# Editing a minibinder against a NifU family protein

The target is a NifU family protein from Chloroflexota.

Target sequence: MNDLYERVDKALDEIRPYIHSHAGDVNIVDVSEDGVVKIQMVGTCHGCPMSMLTLRLGIERILIDKVEGVTSVISIRPDEIDFDEIESPNAATS

Starting binder: SARIMRKLMRAAAKAFRLFDVLKRGDDLARARRTGRELRRQLDDIERLVDRALRRGPSEELRHAKSDVGFMRLMHRVAMEKLRRMQ

A model of the two together, with the target as the first chain:
Amino acid sequence: MNDLYERVDKALDEIRPYIHSHAGDVNIVDVSEDGVVKIQMVGTCHGCPMSMLTLRLGIERILIDKVEGVTSVISIRPDEIDFDEIESPNAATS
Amino acid sequence: SARIMRKLMRAAAKAFRLFDVLKRGDDLARARRTGRELRRQLDDIERLVDRALRRGPSEELRHAKSDVGFMRLMHRVAMEKLRRMQ
């Protein structure tokens, strides 16, 4: 709940230097009671697909490994990919 | 160059698959072996990045160097979790 949110935010602080080195940032959109964390990545790596893969996957792995209660992480990039935040996590028919 | 970056991408993808195996932690012996393999993979990636940087620095390669640092943080976090499970 709010305690889980704070613990997620603290864990993100360890990651932010790496995100900032790519001229980006990360915001917490929502932390559900079930441990699903929704984050929004803002800004982009300057033309480096490896860095975007590393940041996206690494954020998920670190949050799951460091923060008890986190079961999955959903990440979005609003400036590159349309994301319908009212869609289910599995939008098979959209 | 594009060839070097594709090689780095494949190596990073392999590293992330090793992270996934390590996270599962069902078999402690397998997890320890995976952690050692992951450390070796990260060392190989860093050597490739450092060699490429010496031949021709680029913004993309500087980011790759930072990415290796991030993956080492991920590895350290995972291994600490594994130690607490013992």

Every structure and outcome here is a computational prediction, not a measurement.

## 1. H63M

Problem: Is H63M expected to raise or lower the affinity of the starting design, our initial template?

Solution: Neither, so the template stays. On binder helix 3, His63 rests against the target's His22 and Cys45. Methionine keeps His22 and trades Cys45 for Cys48, apparently an even exchange.

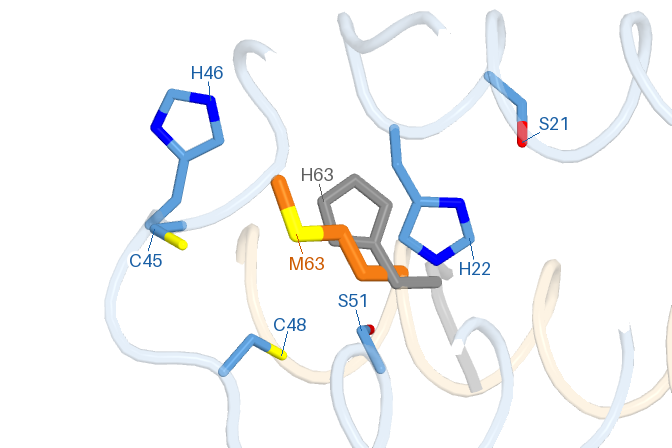
H63M, with the old side chain in gray, the new one in orange and target residues, including His22, Cys45 and Cys48, in blue. These views use one predicted model apiece and draw its polar contacts as dashes; the description keeps to bonds found in a majority of the models.

## 2. L73F

Problem: Does L73F strengthen or weaken the predicted complex?

Solution: It strengthens it and joins the template. Leu73, on binder helix 3, touches only the target's Ile62, whereas phenylalanine also reaches Ile15 and Tyr18. The larger ring probably covers more of this hydrophobic patch.

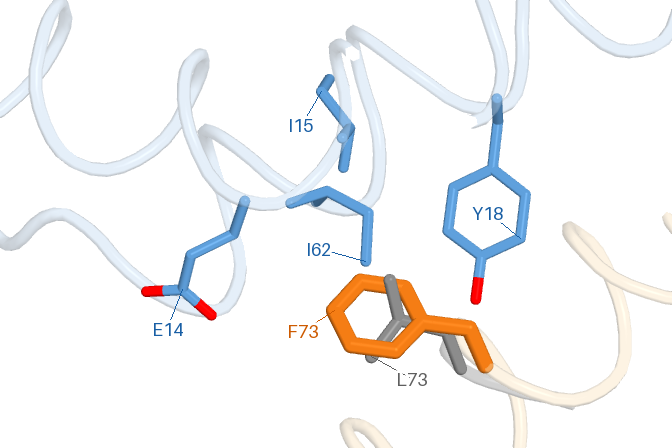
L73F with target Glu14, Ile15, Tyr18 and Ile62.

## 3. F70I

Problem: Would F70I bind any differently from the template?

Solution: Yes, it is predicted to bind far more weakly and is dropped. Phe70, on binder helix 3, nestles among the target's Ile15, Tyr18, Thr54, Leu55 and Gly58. With isoleucine, no reliable binding arrangement emerges, suggesting that hydrophobicity cannot replace the ring's reach and shape.

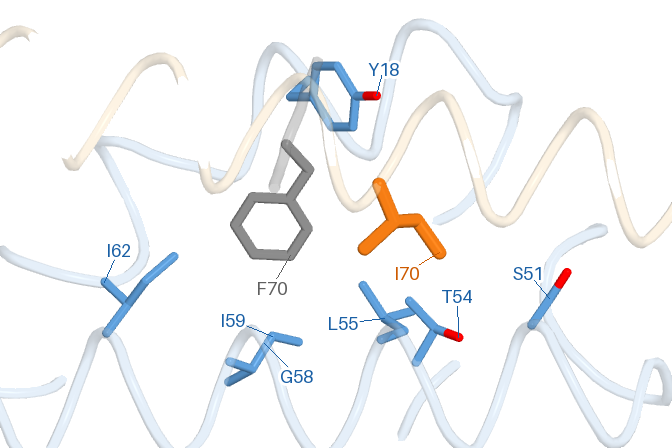
F70I with target Tyr18, Thr54, Leu55 and Gly58.

## 4. F16V

Problem: Is F16V expected to enhance or reduce affinity?

Solution: It is expected to reduce it, so the template stands. Phe16, on binder helix 1, lies across the target's Thr54, Leu57 and Gly58. Valine retains only Leu57 and is probably too short to span this surface. The binder's Asp67 also loses a hydrogen bond to the backbone of target Ser51.

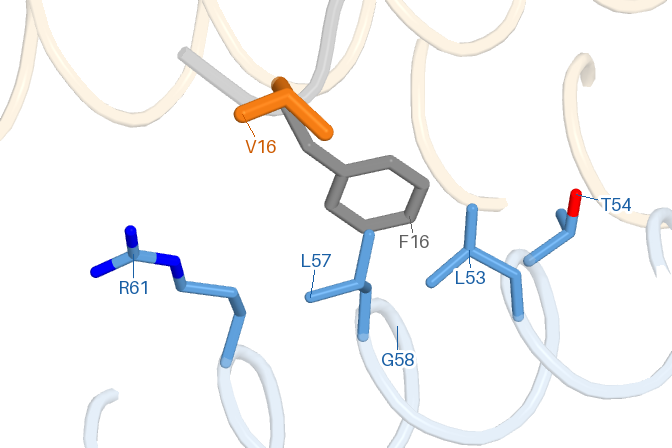
F16V with target Thr54, Leu57 and Gly58.

## 5. M9Q+H63Q

Problem: Does M9Q+H63Q strengthen or weaken the modelled complex?

Solution: It weakens it greatly, and neither edit is kept. In the template, Met9 on helix 1 meets the target's Pro49 and Met50, while His63 meets target His22 and Cys45. The variant cannot be placed with confidence. Polar glutamine may suit Met9's greasy neighbours poorly, but either edit could be responsible.

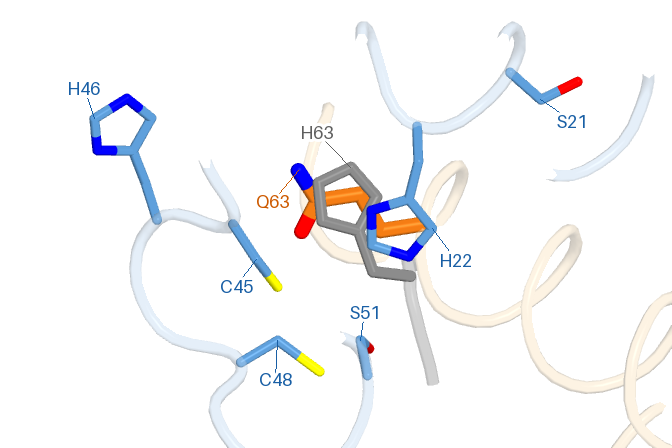
H63Q with target His22, Cys45 and Cys48.

## 6. M71H

Problem: Would M71H change how tightly the binder holds the target?

Solution: Yes, predicted binding is stronger, making this the new template. Met71, on binder helix 3, only grazes the target's Met50 and Thr54, and histidine grazes just Thr54, which explains little. The benefit may be indirect: binder Ala12 shifts from target Met50 to Thr54, while binder Phe19 and Phe73 pick up target Asp65 and Glu14, respectively.

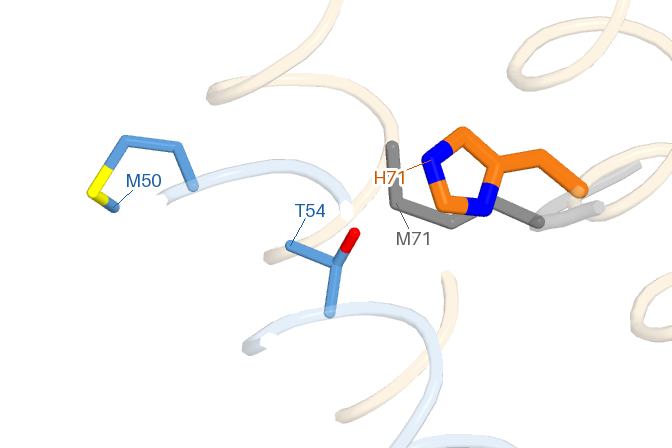
M71H with target Met50 and Thr54.

## 7. D67N

Problem: Should we expect D67N to enhance or reduce affinity?

Solution: A large reduction is expected, so Asp67 stays. From binder helix 3, it hydrogen-bonds to the target's His22 and Ser51. Asparagine loses both and bonds to target Thr54 instead. The two side chains are similar in size, so the site likely favors aspartate's charge or its two hydrogen-bond-accepting oxygens.

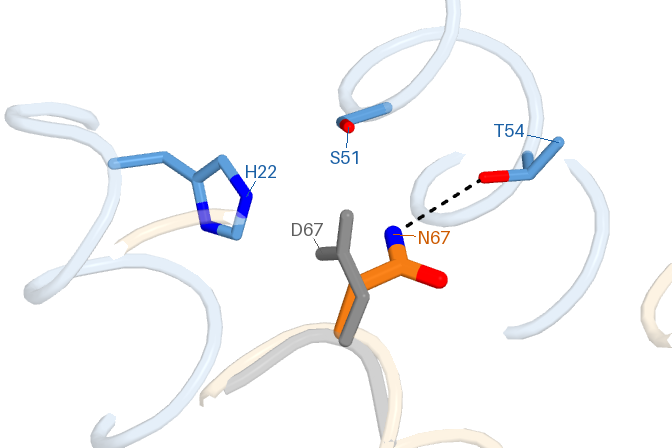
D67N with target His22, Ser51 and Thr54.

## 8. F16E

Problem: Does F16E make the predicted complex stronger or weaker?

Solution: Much weaker, and the edit is discarded. In the current template, Phe16 leans on the target's Thr54, Leu57 and Arg61. Glutamate merely brushes the last two, with no salt bridge to the arginine. It seems to sacrifice nonpolar packing for little return.

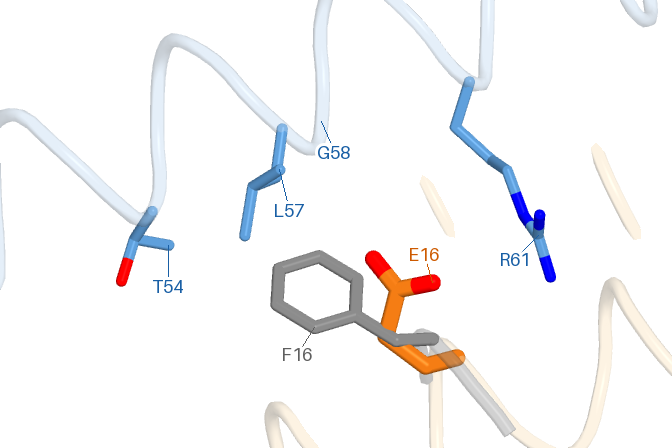
F16E with target Thr54, Leu57 and Arg61.

## 9. D20G

Problem: Would D20G alter binding relative to the template?

Solution: Yes, modelled binding is far weaker, so the template is unchanged. Asp20, on binder helix 1, forms a salt bridge with the target's Arg61. Glycine removes it, and binder Ala12 and Phe16 both slip off target Thr54. Beyond the lost charge pair, glycine's flexibility may loosen the helix.

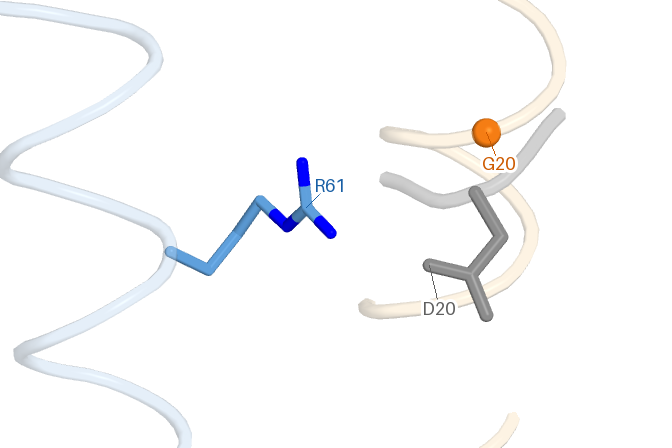
D20G with target Arg61.

## 10. F16W

Problem: Is F16W expected to raise or lower affinity?

Solution: It is expected to lower it sharply and is set aside. The binder's Phe16 fits against target Thr54, Leu57 and Arg61, but the tryptophan variant yields no dependable complex. The bulkier ring may be harder to accommodate, though there are no trustworthy contacts to confirm that.

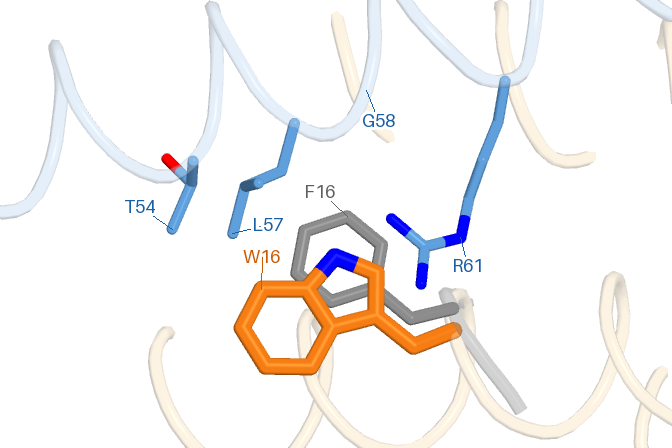
F16W laid onto the earlier design's pose, with target Thr54, Leu57 and Arg61.

## 11. V77F

Problem: Does V77F strengthen or weaken the computed complex?

Solution: It weakens it, so valine remains. Val77, on binder helix 3, touches the target's Lys66, and phenylalanine adds Ile62 and Asp65. However, binder Ala12, Phe19 and Met74 lose their respective contacts with target Thr54, Asp65 and Gly58. The ring may gain local packing at the expense of the wider fit.

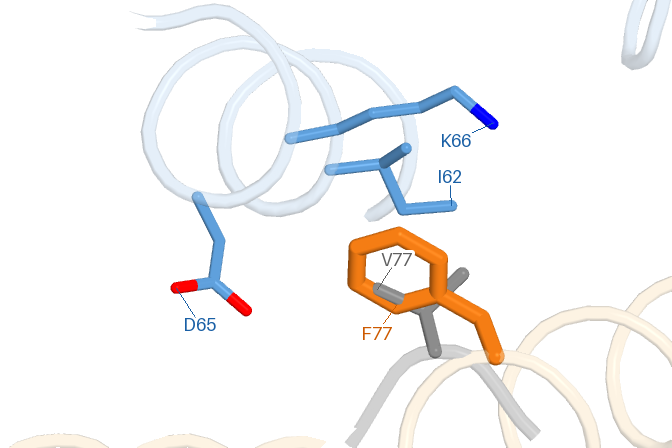
V77F with target Ile62, Asp65 and Lys66.

## 12. M5E+K81R

Problem: Would M5E+K81R bind any differently from the template?

Solution: Yes, it is predicted to bind far more strongly, and both edits enter the template. Lys81, on binder helix 3, forms a salt bridge with the target's Asp65. Arginine keeps that bridge, packs against Asp65 and hydrogen-bonds to its backbone, as its broad guanidinium group allows. Binder position 5 has no consistent target contact before or after. Arginine offers the more visible explanation, but neither edit is tested alone.

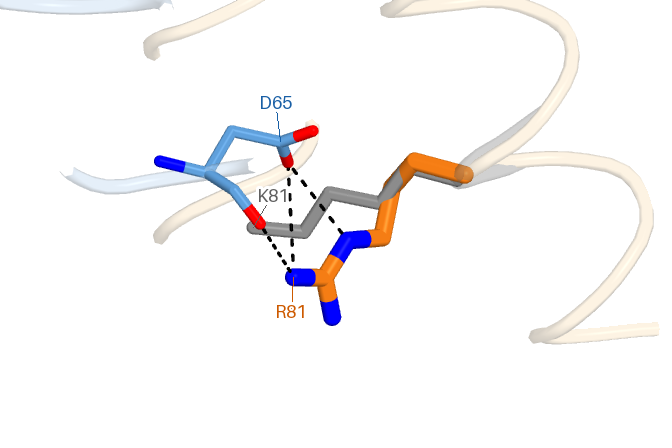
K81R with target Asp65.

## 13. R81Y

Problem: Is R81Y expected to be affinity-enhancing or affinity-reducing?

Solution: It is expected to be strongly reducing, so the binder keeps Arg81. Uncharged tyrosine cannot reproduce arginine's salt bridge to the target's Asp65. That is a plausible cause, although the variant's placement is too uncertain to inspect.

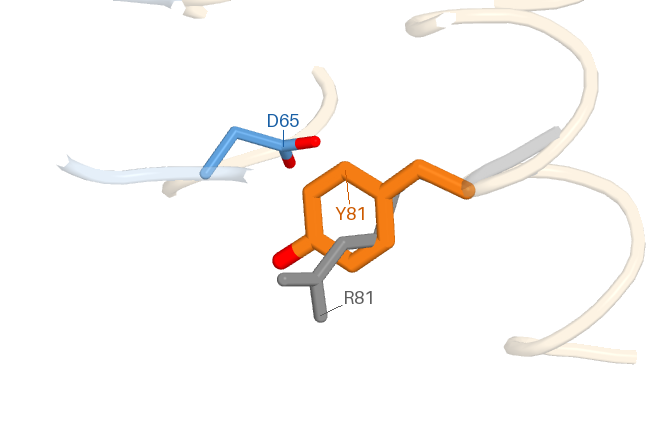
R81Y laid onto the earlier design's pose, with target Asp65.

## 14. R76E

Problem: Does R76E strengthen or weaken the predicted complex?

Solution: It does essentially neither and is not carried forward. At position 76 on binder helix 3, neither arginine nor glutamate steadily engages the target, which probably explains why reversing the charge is tolerated.

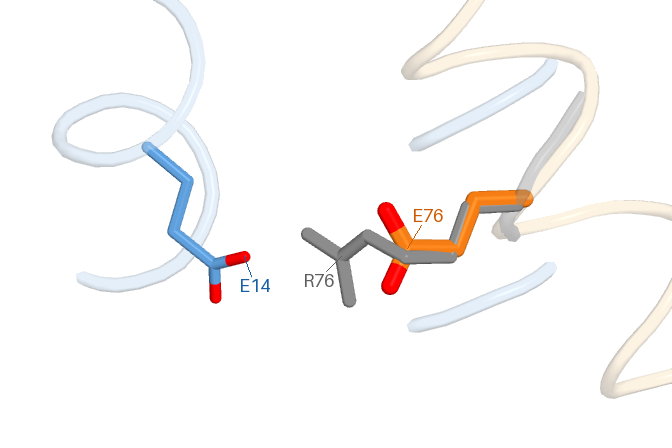
R76E with target Glu14.

## 15. F16W+D67A

Problem: Would F16W+D67A change the binder's grip on the target?

Solution: Yes, the predicted grip is far weaker, and both edits are dropped. Here the binder's Trp16 retains phenylalanine's target partners, Thr54, Leu57 and Arg61. Binder Ala67 loses the hydrogen bonds to target His22 and Ser51, only skimming His22. Both edits may contribute, since F16W and D67N each fare poorly alone.

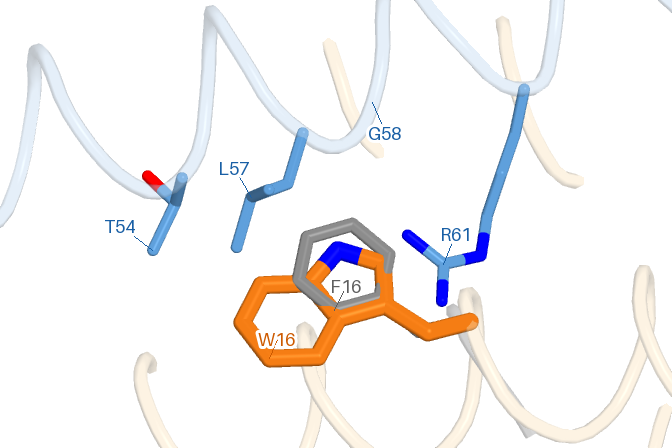
F16W with target Thr54, Leu57 and Arg61.

## 16. A12Q+F16Y

Problem: Is A12Q+F16Y expected to enhance or reduce affinity?

Solution: A steep reduction is expected, so the template holds. On binder helix 1, Ala12 scarcely reaches the target's Thr54, whereas glutamine packs against it and forms a hydrogen bond. Binder Tyr16 loses Thr54 but keeps target Leu57 and Arg61, adding a backbone hydrogen bond to the latter. The enlarged side chains may crowd each other, but their effects cannot be separated.

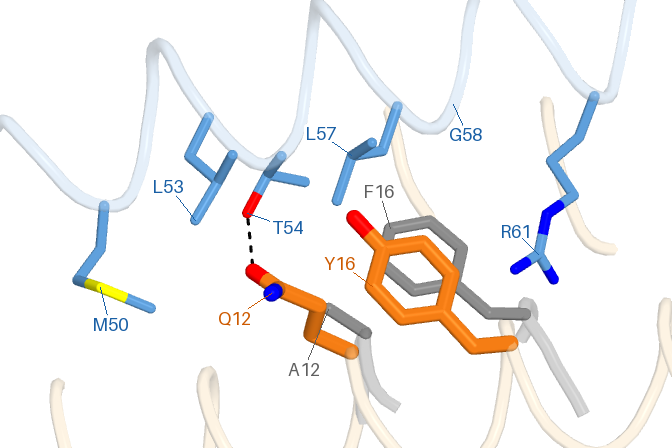
A12Q+F16Y with target Thr54, Leu57 and Arg61.

## What this target wants

The best design comes from trial 12. It carries M5E+M71H+L73F+K81R and is predicted to bind far better than the start, with a confidently modelled interface.

Final binder: SARIERKLMRAAAKAFRLFDVLKRGDDLARARRTGRELRRQLDDIERLVDRALRRGPSEELRHAKSDVGFHRFMHRVAMERLRRMQ

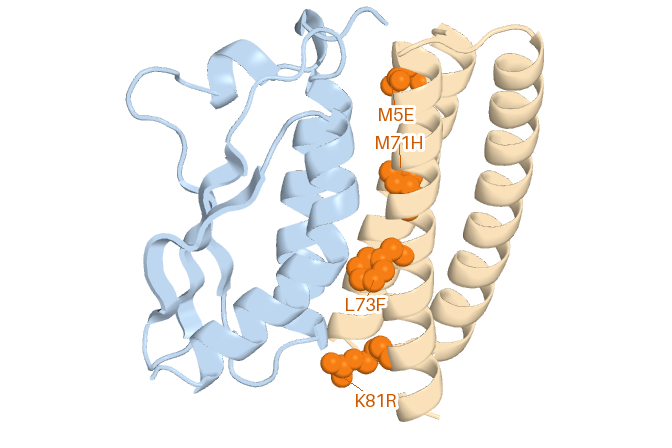
The final complex, with the target in pale blue, the binder in pale orange and side chains that differ from the start as orange spheres.

On binder helix 3, the predictions favor phenylalanines at 70 and 73 over the target's Ile15, Tyr18 and Ile62. Polar anchors flank these rings: Asp67 for target His22 and Ser51, and a positive residue at 81 for target Asp65, with arginine doing best in the company of M5E. Histidine is preferred to methionine at 71, for unclear reasons.

On binder helix 1, they favor Phe16 against target Thr54, Leu57 and Arg61, with Asp20 pairing with that arginine.

They argue against neutralizing the charged anchors, replacing the binder's Phe16 or Phe70, putting a large ring at 77, or placing glutamine at both 9 and 63. Extra local contacts are not enough to recommend an edit, so check what the rest of the interface gives up.